# Editing a nanobody against a Romboutsia helix-turn-helix protein

The target was a helix-turn-helix protein from Romboutsia, possibly one domain of a longer chain.

Target sequence: MGLRILKSKRALFGLTQVKVANMMGMNTKTYNLKENGRVDFSLEEVVKISKVLNLNIKEVNEIFLNLDIEN

Starting nanobody: QVQLQESGGGLVQAGDSLRLSCTTSGSGFSILASGWFRQAPGEEREFGASIDWTGNKNYADSVKGRFTISRDNAKNTVYLQMNSLKAEDTAVYYCAADIRLASSGTASELYWGQGTQVTVSS

The site comprised a helical stretch of the target around S8, K9, L12 and F13, and a second segment from N54 to E62. Residues are numbered sequentially along each chain, not by an antibody scheme. Nothing was measured in a laboratory: structures and outcomes were all computed predictions.

## Candidate 1

The first edits were S34->L in CDR1, S50->T in CDR2 and L110->F in CDR3. S34 grazed target L12, S50 packed against L12 and hydrogen-bonded to its backbone, and the L110 backbone bonded to target E59.

In predicted binding, this was a large step backward from the starting design. No reliable pose emerged. All three side chains grew, so crowding was plausible, but no single edit could be blamed.

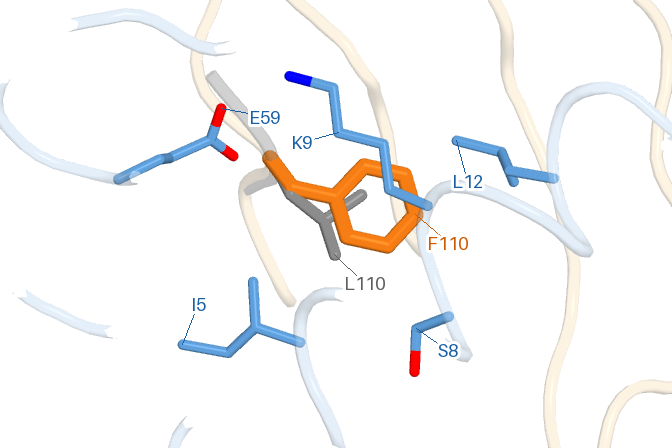
L110->F, overlaid on the earlier pose, is shown near target S8, K9, L12 and E59, with the old side chain gray, the new one orange and target residues blue. Each close-up shows one of several predicted models, with close polar atoms joined by dashes; the text follows the consensus of the predictions, so the two can differ.

## Candidate 2

E109->K reversed a charge in CDR3. The glutamate had formed a salt bridge with target K58, hydrogen-bonded to N56 and lain against E59.

The edit hindered predicted binding. The lysine only brushed target E59 and E62, while binder T106 and S108 lost hydrogen bonds to target N54 and K9. The change apparently unsettled the neighboring loop.

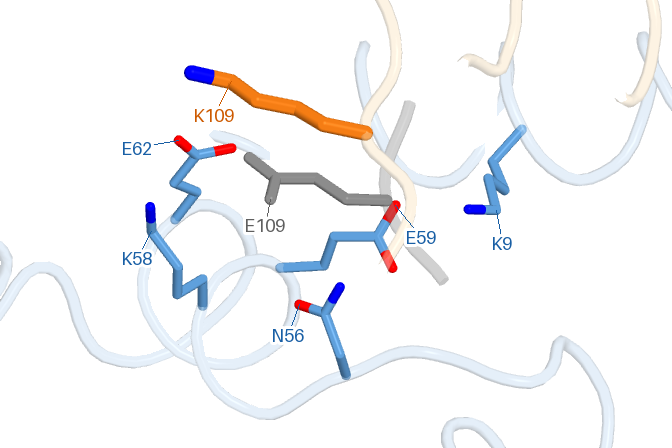
E109->K is shown with target N56, K58, E59 and E62.

## Candidate 3

S50->Y, T106->S and E109->Q came together. S50 had bonded to the backbone of target L12, the T106 backbone to N54, and E109 had paired with K58.

Set against the starting design, this variant was predicted to bind far less well. Its placement was uncertain. Tyrosine may have been too large for the serine's position, although the lost charge at 109 could also have mattered.

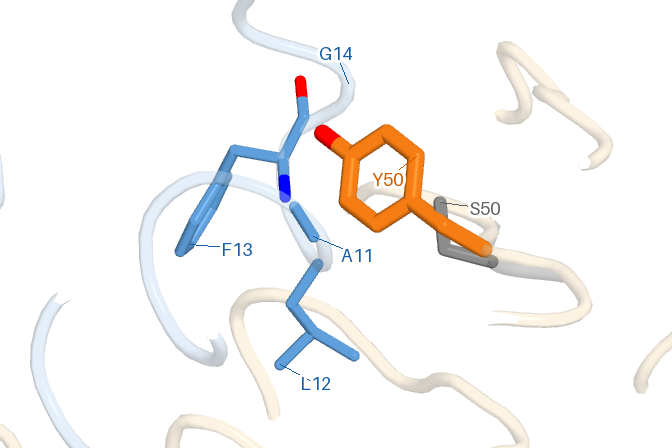
S50->Y, overlaid on the earlier pose, is shown with target A11, L12, F13 and G14.

## Candidate 4

D52->Q replaced a CDR2 aspartate that had no steady contact with the target.

In predicted binding, this was an improvement, and it became the best design so far. Q52 packed against target F13 and hydrogen-bonded to its backbone. Glutamine is one carbon longer and, unlike aspartate, can donate a hydrogen bond, which probably let it reach a useful partner.

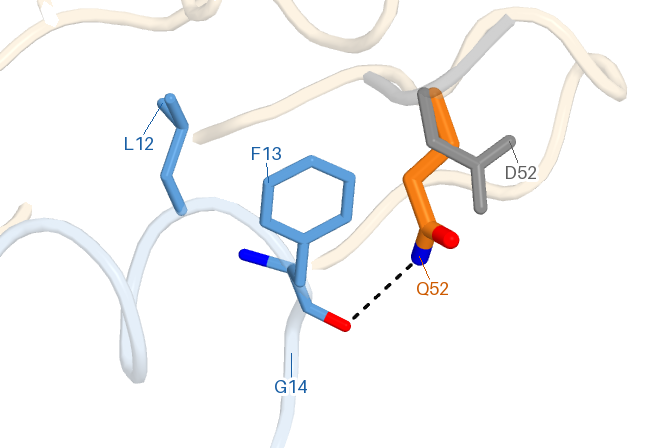
D52->Q is shown with target L12, F13 and G14.

## Candidate 5

T106->R, A107->K and L110->F all fell in CDR3. The backbones of T106 and L110 had bonded to target N54 and E59 respectively, and A107 had rested on N56.

The combination greatly hindered modelled binding. F110 kept the E59 bond and packed against target S8, K9 and L12, and K107 still touched N56. However, R106 found no steady partner, and binder S108 lost bonds to target K9 and N54. Extra packing apparently could not compensate for a disturbed loop.

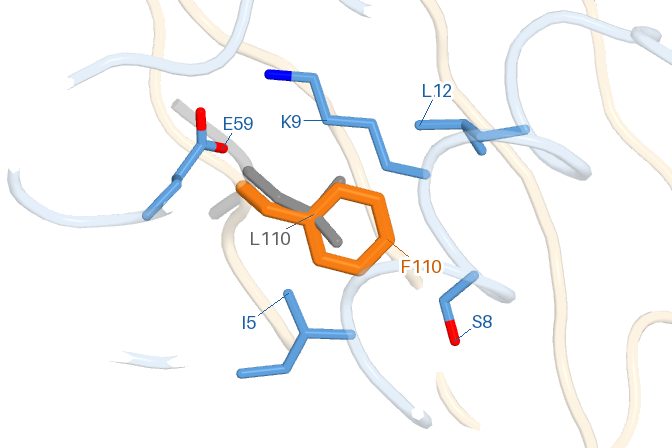
L110->F is shown with target I5, S8, K9, L12 and E59.

## Candidate 6

E109->K was tried again, now alongside Q52. The glutamate still engaged target N56, K58 and E59.

Against the best design so far, predicted binding was inferior. K109 formed a salt bridge with target E62, and binder S108 gained a backbone bond to N56. Yet T106 lost its bond to target N54, and S108 lost backbone bonds to K9 and N54, losses that probably outweighed the gains.

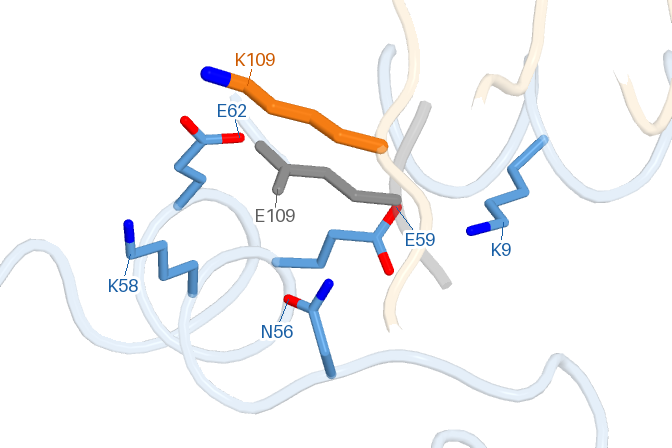
E109->K is shown with target K9, N56, K58, E59 and E62.

## Candidate 7

G35->K added a long, charged side chain in CDR1, where glycine had only grazed target L12.

In predicted binding, this was a large step backward, with no dependable pose. A light contact need not mean spare room: glycine may have left the space that the target's leucine needed, and burying a charge there would be costly.

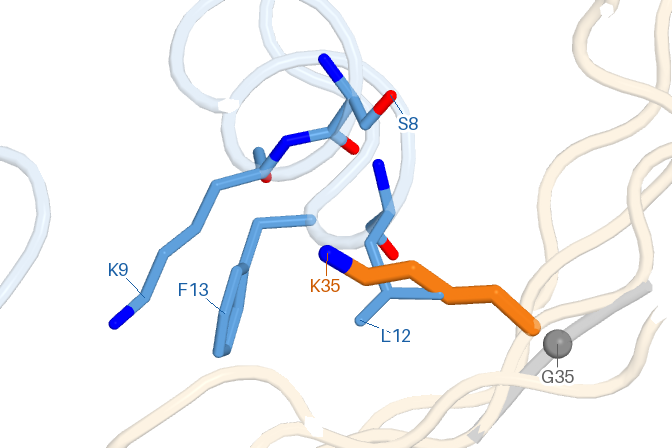
G35->K, overlaid on the earlier pose, is shown with target S8, K9, L12 and F13.

## Candidate 8

The edits were L32->M, N58->Y and S108->Y, one in each CDR. L32 had packed against target F13 and N58 against G14, while S108 had hydrogen-bonded to K9, N54 and N56.

Together they severely hindered predicted binding, and the complex could not be modelled with confidence. Replacing the well-connected serine with a ring was a plausible cause, though it was not isolated.

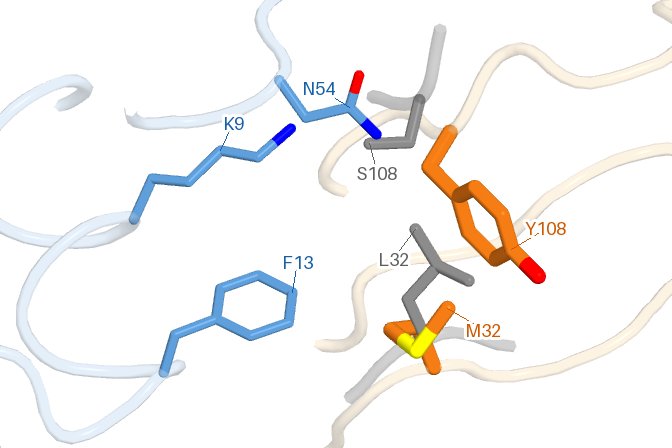
S108->Y and L32->M are shown with target K9, F13 and N54.

## Candidate 9

L32->F, G35->F and S108->L altered residues that had touched target F13, L12 and the K9, N54 and N56 cluster, respectively.

This variant's computed binding was far inferior to that of the best design so far. No convincing pose was found. Added bulk at 35 and the missing hydroxyl at 108 were both reasonable suspects.

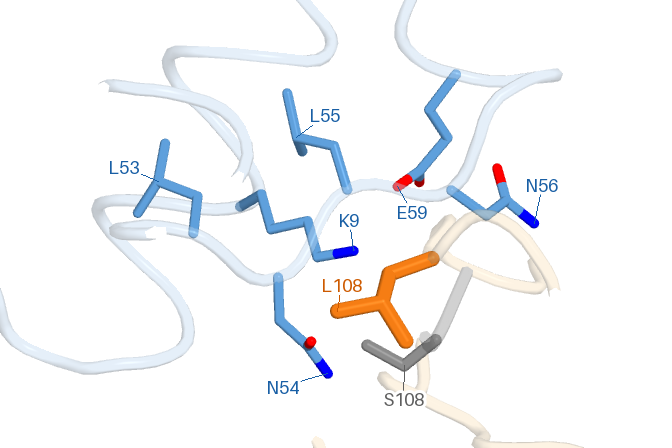
S108->L, overlaid on the earlier pose, is shown with target K9, N54, L55 and N56.

## Candidate 10

S34->I, A96->T and A107->G were combined. S34 in CDR1 and A96 at the base of CDR3 had grazed target L12, and A107 had rested on N56.

In predicted binding, this was an improvement, and all three edits were carried forward. I34 and T96 still only brushed L12, while G107 lightly touched target N54 to N56. Binder S108 gained a hydrogen bond to target K9, and L110 now packed against S8 and K9, although T106 lost its N54 bond and E109 some packing against K58. Glycine's flexibility may have let the loop reseat, but the credit belonged to the set.

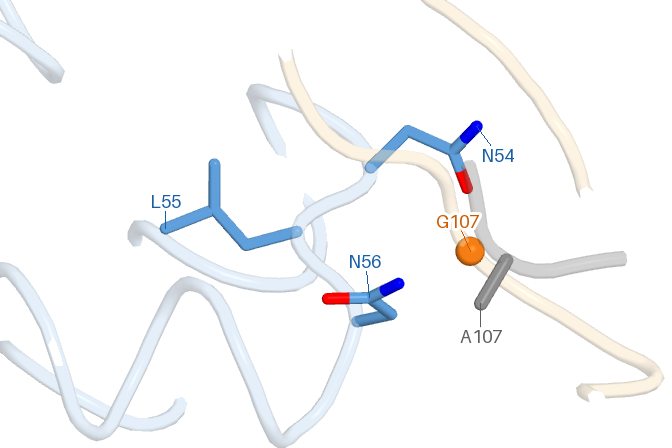
A107->G is shown with target N54, L55 and N56.

## Candidate 11

S104->Y, T106->G and S108->N came next in CDR3. S104 and T106 had barely reached target N56, whereas S108 bonded to K9, N54 and N56.

These edits hindered predicted binding. Y104 packed against target N56 and I57, G106 still brushed N56, and framework E44 met target R4. N108 retained the backbone bonds but lost those made by the serine side chain, which may explain the decline.

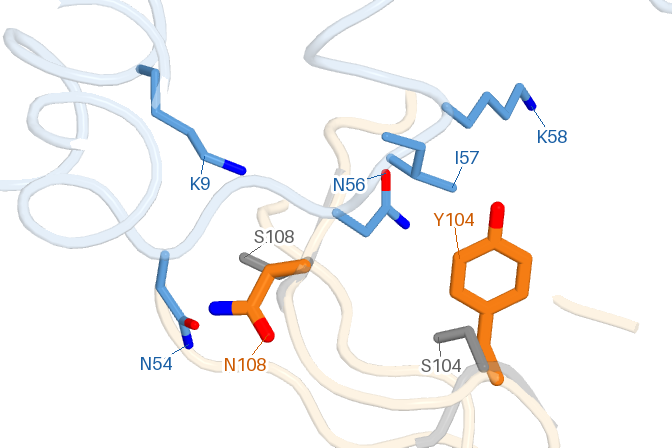
S108->N and S104->Y are shown with target K9, N54, N56, I57 and K58.

## Candidate 12

L101->Y, S104->Q and E109->K also lay in CDR3. L101 had no steady target contact, S104 grazed target N56, and E109 bonded to N56 and paired with K58.

Against the best design so far, predicted binding was superior, and all three edits were kept. Y101 made no steady contact, and Q104 only brushed target N56 and K58. K109 packed against K58 and E59 and formed a salt bridge with E62, while binder T106 regained its bond to target N54.

Lysine alone had twice been unfavorable, once with the same salt bridge. The remodelled loop may now have accommodated it, or the other two edits supplied the gain in ways the contacts did not reveal.

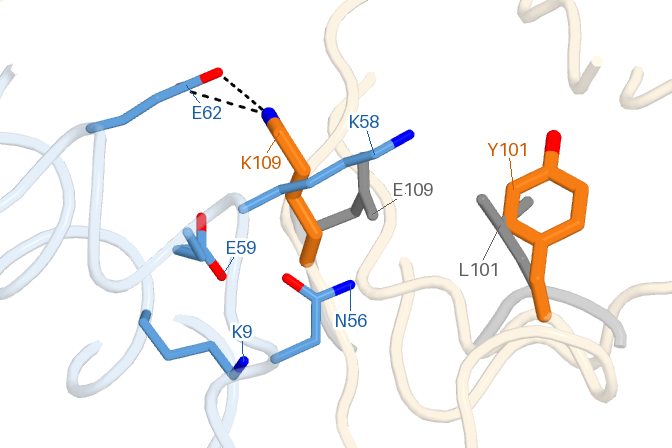
E109->K and L101->Y are shown with target K9, N56, K58, E59 and E62.

## Candidate 13

L110->P replaced a leucine that packed against target S8 and K9 and bonded through its backbone to E59.

In predicted binding, this was a large step backward, leaving no reliable pose. Proline lacks a backbone amide hydrogen and restricts the chain, so it probably removed the E59 bond and distorted the loop.

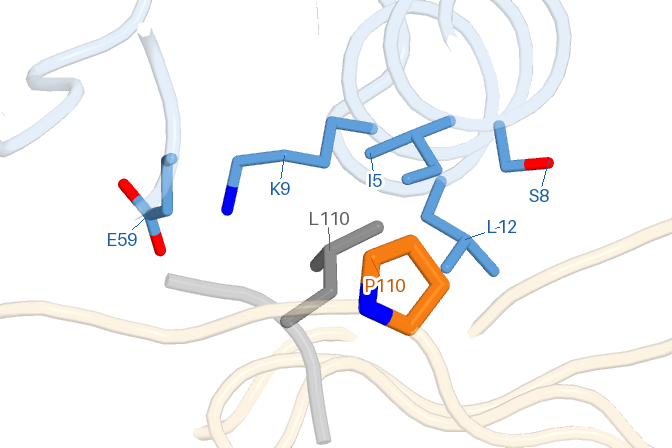
L110->P is shown with target I5, S8, K9, L12 and E59.

## Candidate 14

L110->H changed the same leucine, beside target S8, K9 and E59.

The edit greatly hindered modelled binding, and the pose was again uncertain. Histidine could in principle keep the backbone bond, so the result suggested that a polar ring was a poor substitute for leucine's aliphatic packing.

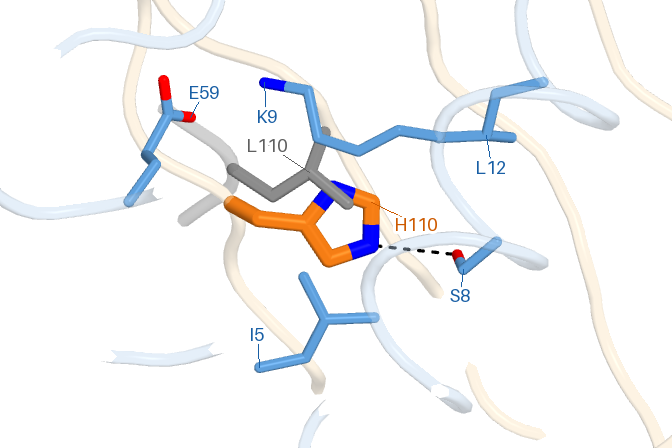
L110->H is shown with target I5, S8, K9, L12 and E59.

## Candidate 15

L32->I, G35->R and Q52->F were made together. L32 and Q52 had packed against target F13, Q52 had also bonded to its backbone, and G35 had grazed L12.

Against the best design so far, predicted binding was far inferior, with no trustworthy pose. Phenylalanine could not make glutamine's hydrogen bond, and arginine probably crowded position 35, as lysine and phenylalanine may have done.

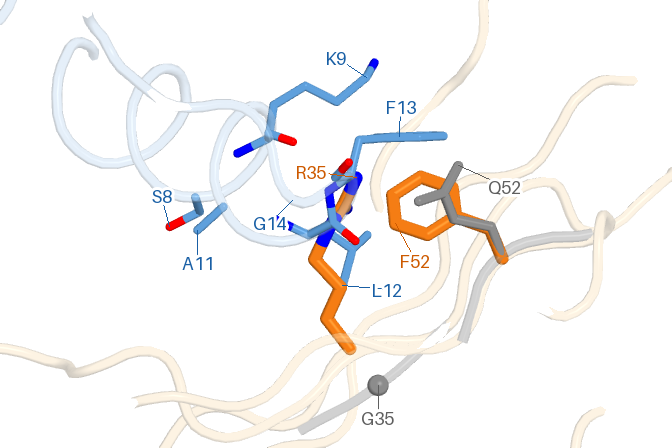
Q52->F and G35->R, overlaid on the earlier pose, are shown with target S8, K9, L12 and F13.

## Candidate 16

S50->L replaced the serine that packed against target L12 and bonded to its backbone.

In predicted binding, this was a large step backward, and no pose was dependable. Leucine removed the hydroxyl and added bulk. Together with the threonine and tyrosine variants, which carried other edits, it suggested a need for both small size and hydrogen bonding.

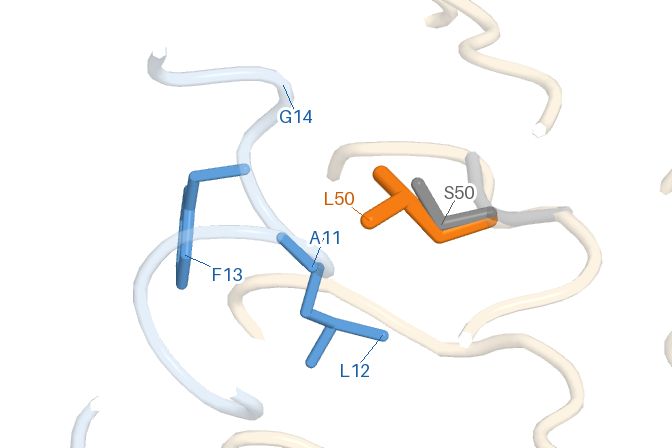
S50->L, overlaid on the earlier pose, is shown with target A11, L12, F13 and G14.

## What this target wants from a binder

The best design overall was candidate 12, predicted to bind far better than the start, with a confidently modelled interface. It carried S34->I, D52->Q, A96->T, L101->Y, S104->Q, A107->G and E109->K.

Final sequence: QVQLQESGGGLVQAGDSLRLSCTTSGSGFSILAIGWFRQAPGEEREFGASIQWTGNKNYADSVKGRFTISRDNAKNTVYLQMNSLKAEDTAVYYCTADIRYASQGTGSKLYWGQGTQVTVSS

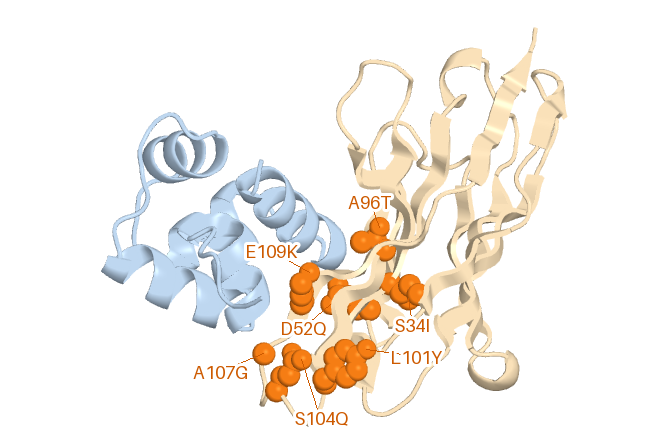
The final complex is shown with the target pale blue, the binder pale orange and the side chains that differ from the start as orange spheres.

Around target L12 and F13, the predictions favored close nonpolar packing, supplied by binder L32, A33 and F47, together with hydrogen bonds to the target backbone from a small S50 and a longer Q52. Position 35 did best as glycine, though only large replacements were tried.

In CDR3, they favored serine at 108, bonding to target K9, N54 and N56, and leucine at 110, packing against S8 and K9 with its backbone bonded to E59. Binder D98 and E44 paired with target K9 and R4 but were never edited. G107 and K109 appeared in improved designs only alongside other edits, so neither was shown to help alone.

The predictions argued against bulk at 35, 50 and 108, proline or histidine at 110, and new contacts gained at the expense of the CDR3 hydrogen-bond network.